The target is a tail protein from an unclassified member of the Demerecviridae, a family of bacteriophages, and the sequence shown may be a single domain of it.

Target sequence: MSYLNEKTLDIVLEEYADFGYQLRFSQVNEECTPHPVTGEPTNCKEVSAPLPVDTLVFTGSISDSLGDDRVILEDFTISMISAAGGVIEMILSKAQVIALAGARPISQKAGERQRLIGYYDLICFDAAGDVTTRIIEGKVYVSDGVTT

The binding site consists mostly of beta strands. The starting design, a 71-residue minibinder, pairs its third strand with one of them through backbone hydrogen bonds, while its second strand and first helix add side-chain contacts.

Starting binder: QERIRKFNGKIKKYVKEFKLGGEKLKIEIVQFNDSENGDIELSEDQFQELLQKIFDMPLDEDEIQRLVASQ

Co-folded model of the target and the binder:
């Protein structure tokens, strides 16, 4: 089981494939059974229910740096797979991955397969509450292929 | 035209919990990359059904991989 204890989740792009995350949003509540005599909560457990995303706006980009002078390298294509079910996807096409693979690396040691090429985040805007939240963020690496 | 998804069967799943506006939220993340060289072809409907099953499963890579292999 992989829990994200931090906001970070690094991406490793494969040179000859597209990239895709599918995300499901859920509201987590506690459900308890009232004691038949006292009415006090008993047998409490967490229950998840889908969080509809139809009123939310998602954006995500990859940049070459985190500073004000950053250059946006690519934008994710974000679409709703199931708005009522709280499911979206964020993808890069193969053409975008190839373009990123041609980018000048921020760092790479000689002989290493993975090159750090940028940084990304996924932002959610909720107009109803006028709230912007960074959902995930991380580094973007490209894994160079050797097969032809 | 309906999208056909081809993938190599590699799937990773992650879970993040956080609060937004006083509510506790959960985000489940599945990495599901399309690949021209993937052995598995799914229609969009089949993809959404498989994705739903994966979201509903516990975080167990072997169980998820077994489900994918049965497609």
């Amino acid at each position: 089981m992989s829990y994200l204890n931090e906001k970070t989740l690094d991406i490793v792009l494969e040179e000859y494939a597209d990239f895709g995350y599918q995300l499901r949003f859920s509201q987590v509540n506690e459900e308890c059974t009232p004691h038949p005599v006292t009415g006090e909560p008993t047998n409490c457990k967490e229950v998840s229910a889908p969080l509809p995303v139809d009123t939310l706006v998602f954006t995500g980009s990859i940049s070459d740096s985190l500073g004000d002078d950053r250059v946006i390298l690519e934008d994710f294509t974000i679409s709703m797979i199931s708005a009522a079910g709280g499911v979206i996807e964020m993808i890069l096409s193969k053409a975008q991955v190839i373009a990123l693979a041609g980018a000048r690396p921020i760092s790479q040691k000689a002989g290493e397969r993975q090159r750090l090429i940028g940084y990304y985040d996924l932002i959610c805007f909720d107009a109803a509450g006028d709230v912007t939240t960074r959902i995930i963020e991380g580094k973007v690496y490209v894994s160079d292929g050797v097969t032809t | 035209q309906e999208r056909i998804r081809k993938f190599n069967g590699k799937i990773k799943k992650y879970v993040k919990e956080f609060k937004l506006g006083g509510e506790k939220l959960k985000i489940e993340i599945v990495q599901f990359n399309d690949s021209e060289n993937g052995d598995i072809e799914l229609s969009e409907d089949q993809f959404q059904e498989l994705l739903q099953k994966i979201f509903d499963m516990p975080l167990d890579e072997d169980e998820i991989q077994r489900l994918v292999a049965s497609q």

All structures and outcomes here are computed, so statements about binding describe predicted interface quality and rest on no experiment.

What happens with D34S, in the third strand, where the binder's Asp34 lies against the like-charged target Asp18?

Result: The mutant scores level with the starting design, which remains the current lead. Ser34 still touches Asp18, so removing the charge repulsion alone seems insufficient.

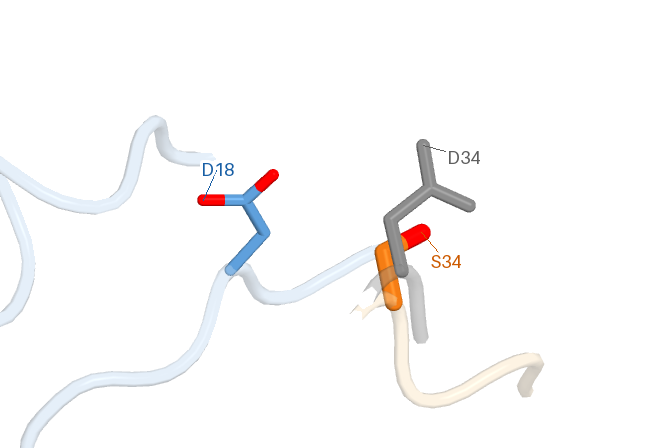
D34S beside target Asp18, with the old side chain gray, the new one orange and target residues blue. Only one of the repeated predictions is pictured each time, with dashes for its possible hydrogen bonds; the text goes by what most predictions agree on, which may be fewer bonds.

What about K16R+I27V? The binder's Lys16, in the second strand, has no lasting contact, while Ile27, in the third, rests on target Leu23, Phe25 and Ile135.

Result: The pair is expected to enhance affinity and becomes the current lead. Arg16 hydrogen-bonds to the backbone of target Glu6 and Thr8. Val27 gives up Ile135, but the binder's Phe18 now meets both Ile135 and Phe25. Either the new bonds or the repacking could be responsible.

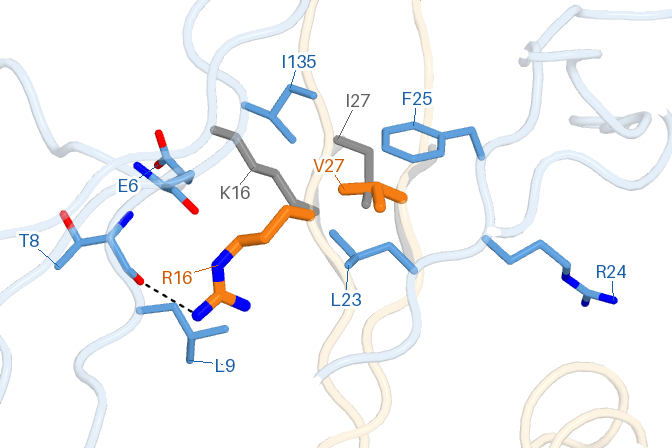
K16R+I27V with target Glu6, Thr8, Leu23, Phe25 and Ile135.

Does K24R matter, given that the binder's third-strand Lys24 pairs with target Val28 and forms a salt bridge with Glu46?

Result: Predicted affinity is essentially unchanged, and the mutation is not kept. Arginine carries the same charge and makes the same contacts.

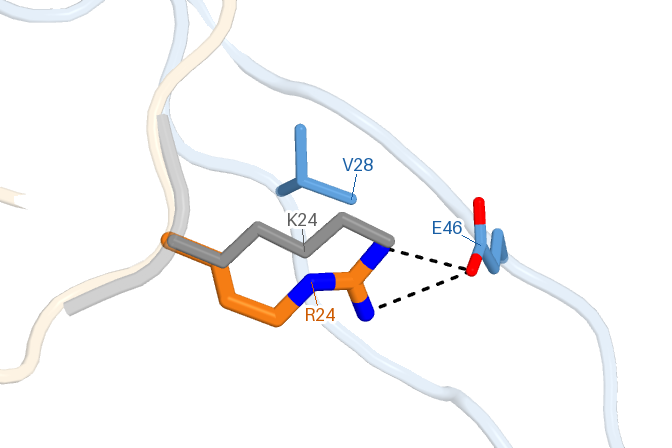
K24R with target Val28 and Glu46.

How does G21F+V27E+N33R fare? The binder's loop residue Gly21 grazes target Val131, Val27 sits on Leu23 and Phe25, and third-strand Asn33 hydrogen-bonds to the Asp18 backbone.

Result: The predicted loss is large, and the mutant is dropped. It cannot be placed reliably on the target, so its contacts are unknown. Burying a charge at hydrophobic position 27 is a plausible cause, though the other mutations may contribute.

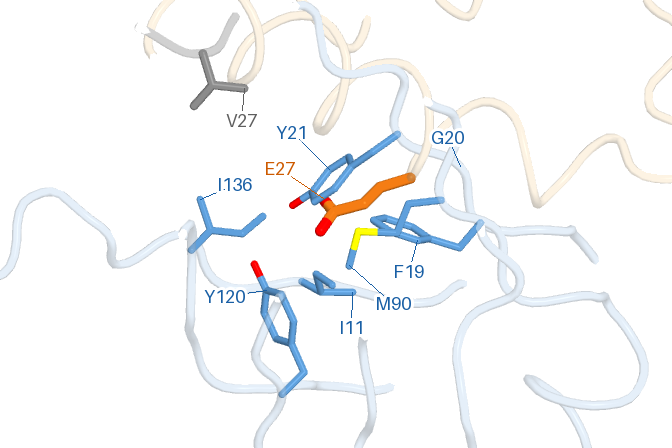
V27E, overlaid on the earlier design's pose, with target Phe19, Tyr21 and Ile136.

What does I29V do, where the binder's third-strand Ile29 nestles among target Leu9, Tyr21, Leu23 and Ile136?

Result: The modelled interaction gets weaker, so Ile29 stays. Valine, one carbon smaller, no longer reaches Ile136 and probably leaves this hydrophobic pocket underfilled.

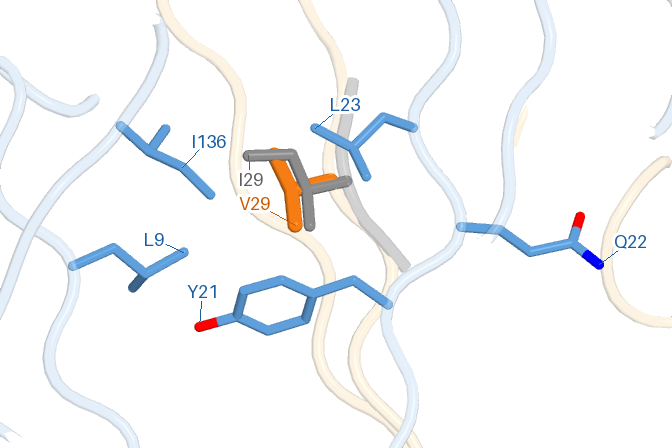
I29V with target Leu9, Tyr21, Leu23 and Ile136.

And F55L, in the binder's first helix, where Phe55 lies across target Gln22 and Arg24?

Result: The mutant scores about even with the current lead and is set aside. Leucine keeps both contacts and the backbone hydrogen bond to Arg24, suggesting that a ring is not essential.

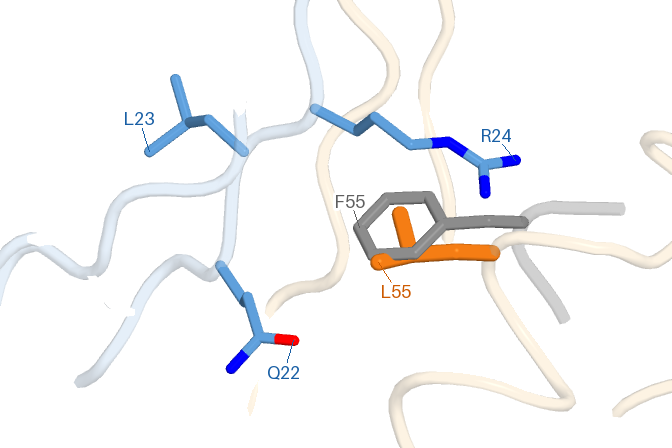
F55L with target Gln22, Leu23 and Arg24.

What follows from R16F+F18I+S35N? The binder's Arg16 bonds to target Glu6 and Thr8, second-strand Phe18 covers Phe25, Thr133 and Ile135, and loop residue Ser35 brushes Tyr16 and Ala17.

Result: There is no clear predicted change, and the current lead stands. Phe16 trades hydrogen bonds for packing against target Lys7 and Ile136, Ile18 keeps only Ile135, and Asn35 stays peripheral. Gains and losses may cancel.

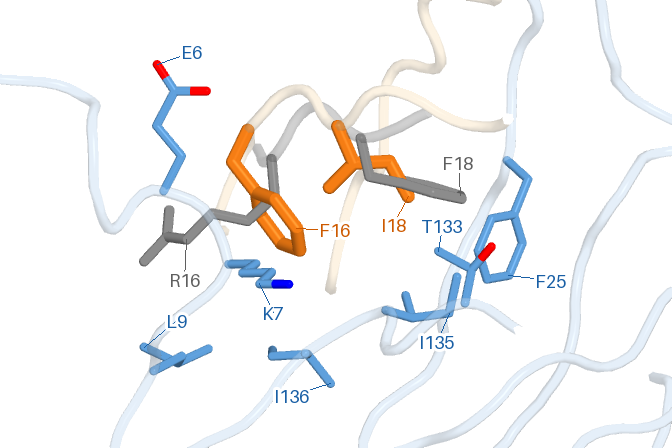
R16F+F18I with target Glu6, Lys7, Phe25, Thr133, Ile135 and Ile136.

What does D34L bring, where the binder's Asp34 pairs backbones with target Asp18 and holds a negative charge close to it?

Result: The mutation is predicted to stabilize the complex and joins the current lead. Leu34 preserves the pairing and packing, and the binder's Lys13 and Tyr14 gain contacts at the target's N-terminus. Since serine also removes the charge, to no effect in the starting design, leucine's bulk or better fit to a strand probably matters.

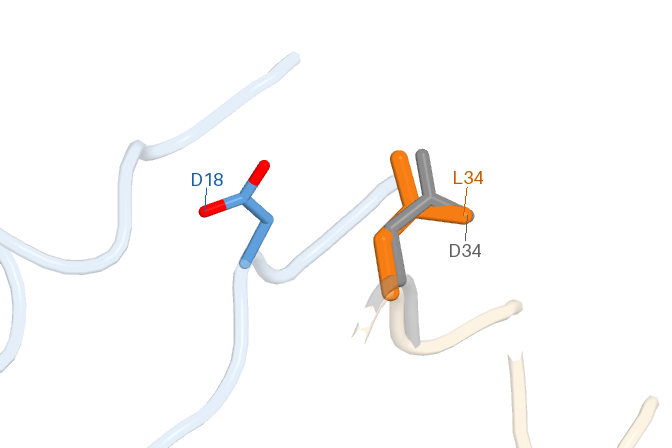
D34L with target Asp18.

How about E17Y+G21N+L25V? The binder's second-strand Glu17 sits near the like-charged target Glu46, Gly21 has no stable partner, and third-strand Leu25 touches Gln27 and Leu51.

Result: This mutant scores above the current lead and replaces it. Tyr17 lies against target Val28 and hydrogen-bonds to Glu46, Asn21 bonds to Asp126, and Val25 meets Phe25 and Leu51. The N-terminal contacts disappear. Turning a repulsion into a hydrogen bond may help, but no mutation is tested alone.

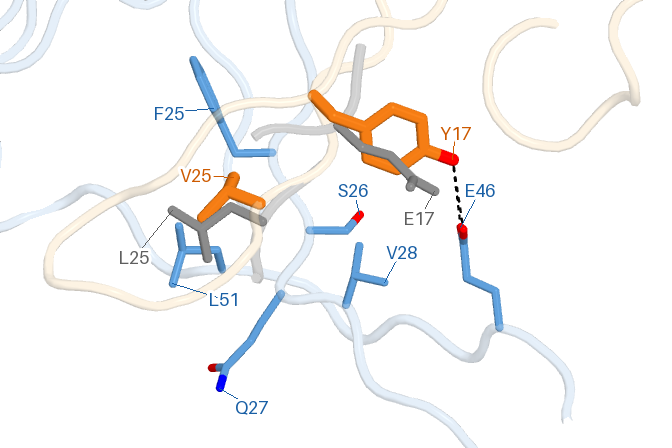
E17Y+L25V with target Phe25, Gln27, Val28, Glu46 and Leu51.

What does K24R do in this setting, where the binder's Lys24 contacts only target Val28?

Result: The modelled interaction holds steady, and lysine stays. Arginine keeps the same packing and backbone pairing, apparently adding nothing.

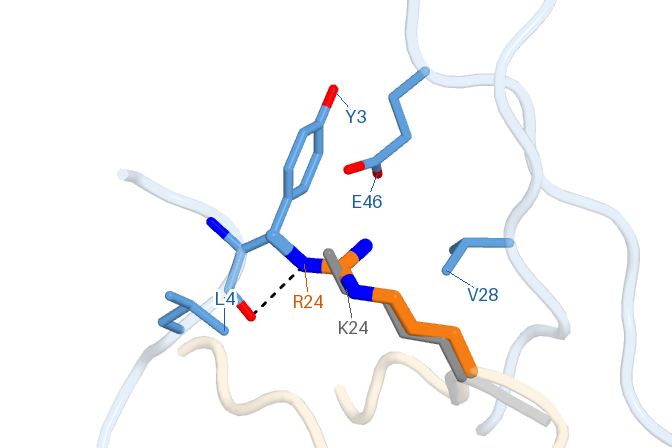
K24R with target Tyr3, Leu4, Val28 and Glu46.

What is the effect of Y14G, where the binder's second-strand Tyr14 leans on target Leu9?

Result: It is expected to reduce affinity and is discarded. Gly14 makes no lasting contact, and the binder's Val25 and Ile29 lose target Phe25 and Ile136, respectively. Glycine removes a hydrophobic surface and may also loosen the strand.

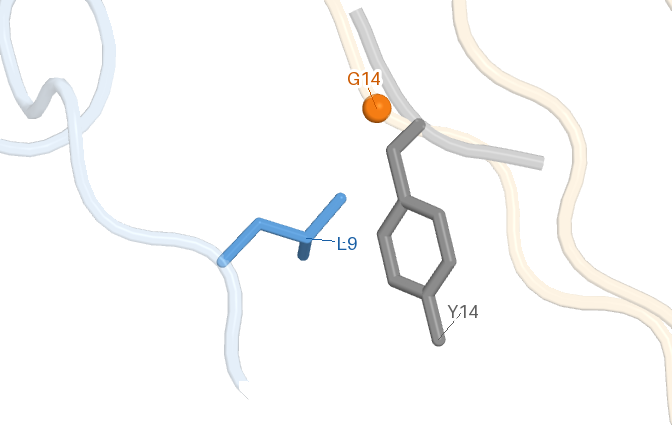
Y14G with target Leu9.

How does F32R+L34F compare? In the binder's third strand, Phe32 covers target Gly20, Tyr21, Glu89 and Ile91, while Leu34 pairs with Asp18.

Result: It scores below the current lead, which is retained. Arg32 gains a salt bridge with Asp18 but keeps only Gly20 of its packing partners, while Phe34 maintains the pairing. Lost aromatic packing at position 32 is the likelier cause, though the two effects are not separated.

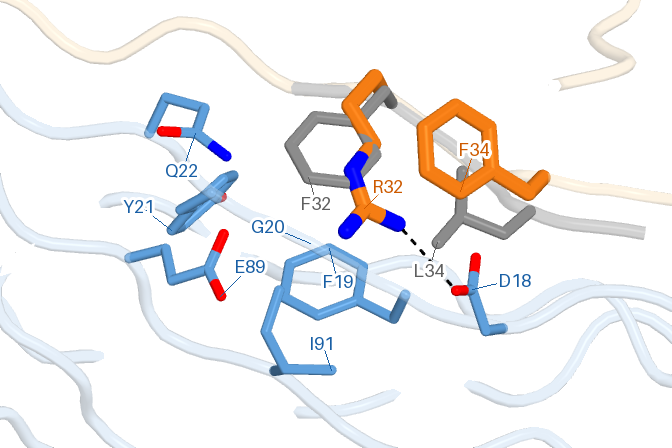
F32R+L34F with target Asp18, Gly20, Tyr21, Glu89 and Ile91.

What comes of I29A+D56E? The binder's Ile29 occupies the pocket of target Leu9, Tyr21, Leu23 and Ile136, and its helix residue Asp56 forms a salt bridge with Arg24.

Result: The pair is predicted to destabilize the complex greatly and is not adopted. Ala29 reaches only Tyr21, whereas Glu56 preserves the salt bridge. Together with I29V, this points to the emptied pocket.

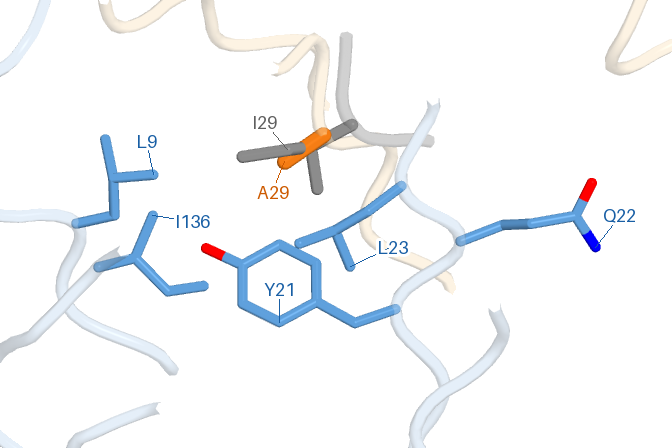
I29A with target Leu9, Tyr21, Leu23 and Ile136.

And Y14T+Q31R, where the binder's Tyr14 touches target Leu9 and third-strand Gln31 lies on Phe19 and Tyr21?

Result: A predicted loss leaves the current lead in place. Thr14 only skims Leu9, while Arg31 keeps its packing and adds a bond to the backbone of target Val12. The smaller residue at 14 may be responsible, in line with Y14G.

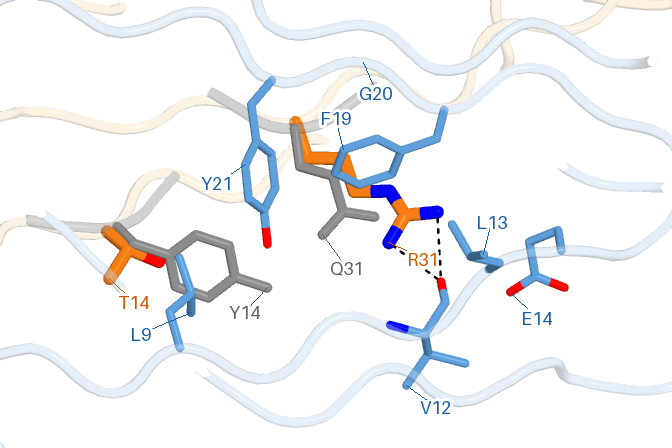
Y14T+Q31R with target Leu9, Val12, Phe19 and Tyr21.

Where does Y14F+V25L+N33Y land? The binder's Tyr14 contacts target Leu9, Val25 contacts Phe25 and Leu51, and Asn33 lightly brushes Glu14 and Ala17 through Phe19.

Result: Predicted affinity is about the same, and none of the mutations is kept. Phe14 holds Leu9, suggesting that the hydroxyl is dispensable, and Leu25 exchanges Phe25 for Gln27. Tyr33 settles on Glu14, Ala17 and Phe19 and bonds to the target's Val12 backbone, without evident net benefit.

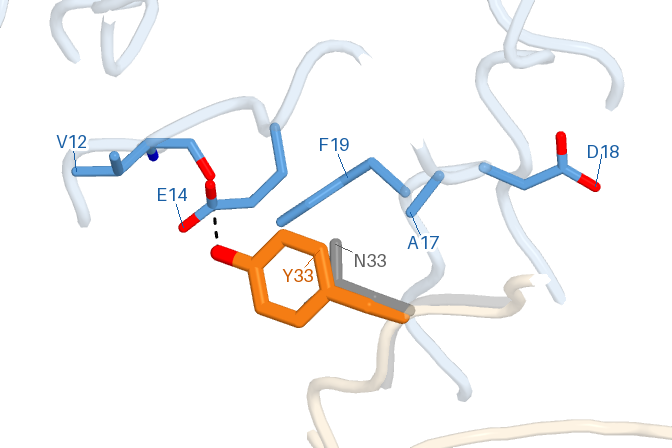
N33Y with target Val12, Glu14, Ala17 and Phe19.

What about R16N+F55E? The binder's Arg16 bonds to the target's Thr8 backbone and lies along Leu9 and Ile136, while Phe55 covers Gln22, Leu23 and Arg24.

Result: The modelled interaction gets much weaker, and the mutant is rejected. Asn16 touches only target Leu4, and Glu55 forms a salt bridge with Arg24 but leaves Gln22 and Leu23. Earlier mutants tolerate Phe16 and Leu55, so lost nonpolar packing at either position may be the cause.

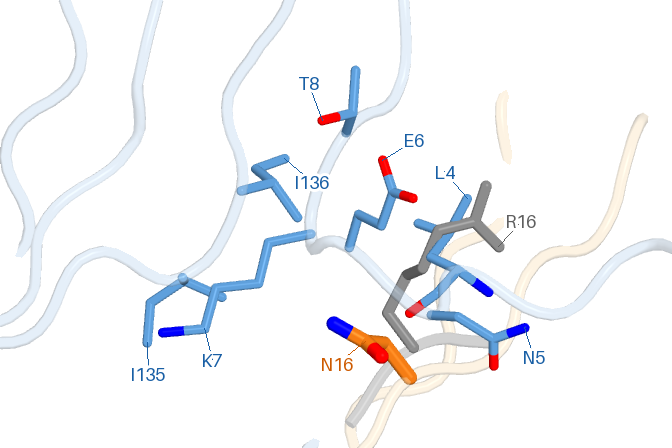
R16N with target Leu4, Thr8 and Ile136.

What happens with N21H+K26Y+V30Q? The binder's Asn21 bonds to target Asp126. In its third strand, Lys26 pairs with target Ser26 and forms a salt bridge with Glu46, and Val30 pairs with Gln22.

Result: The mutant scores far below the current lead and is not carried forward. His21 keeps its bond, and both backbone pairings survive. Tyr26 gains target Val28 and Ser48 but loses the salt bridge, and the binder's Tyr17 also lets go of Glu46. This may contribute, as may glutamine's lower preference for strands, but the contacts do not fully explain so large a drop.

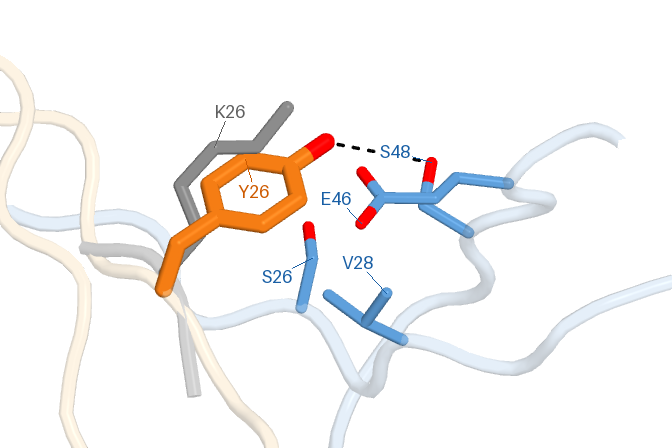
K26Y with target Ser26, Val28, Glu46 and Ser48.

The best design overall carries K16R+E17Y+G21N+L25V+I27V+D34L. It scores far above the start and has a confidently predicted interface.

Final binder: QERIRKFNGKIKKYVRYFKLNGEKVKVEIVQFNLSENGDIELSEDQFQELLQKIFDMPLDEDEIQRLVASQ

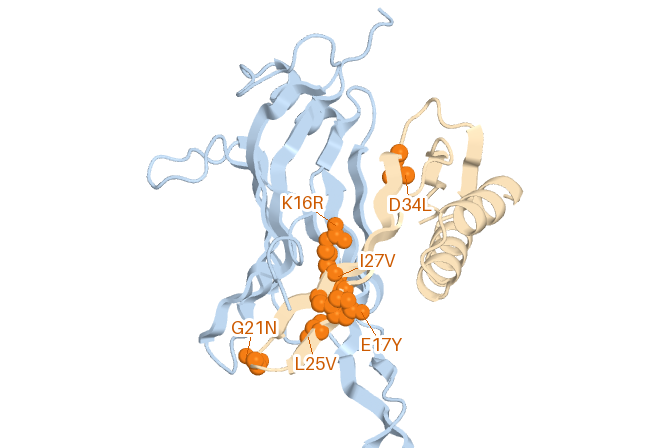
The final complex, with the target pale blue, the binder pale orange and side chains that differ from the start as orange spheres.

The predictions favor a binder whose residues 24 to 34 pair as a strand with the target from Val28 back to Asp18, supported by hydrophobic packing. The clearest preferences are isoleucine at binder position 29, an aromatic ring at 14 and leucine at 34. Combined mutations also support phenylalanine at 32, a nonpolar residue at 27, a long side chain such as arginine at 16, and Tyr17 and Lys26 facing target Glu46. Binder position 55 accepts phenylalanine or leucine, and 24 accepts lysine or arginine. The predictions disfavor shrinking positions 14 or 29 and, less certainly, shortening 16 or placing charges at 27, 32 or 55, where a new salt bridge may not repay the lost packing.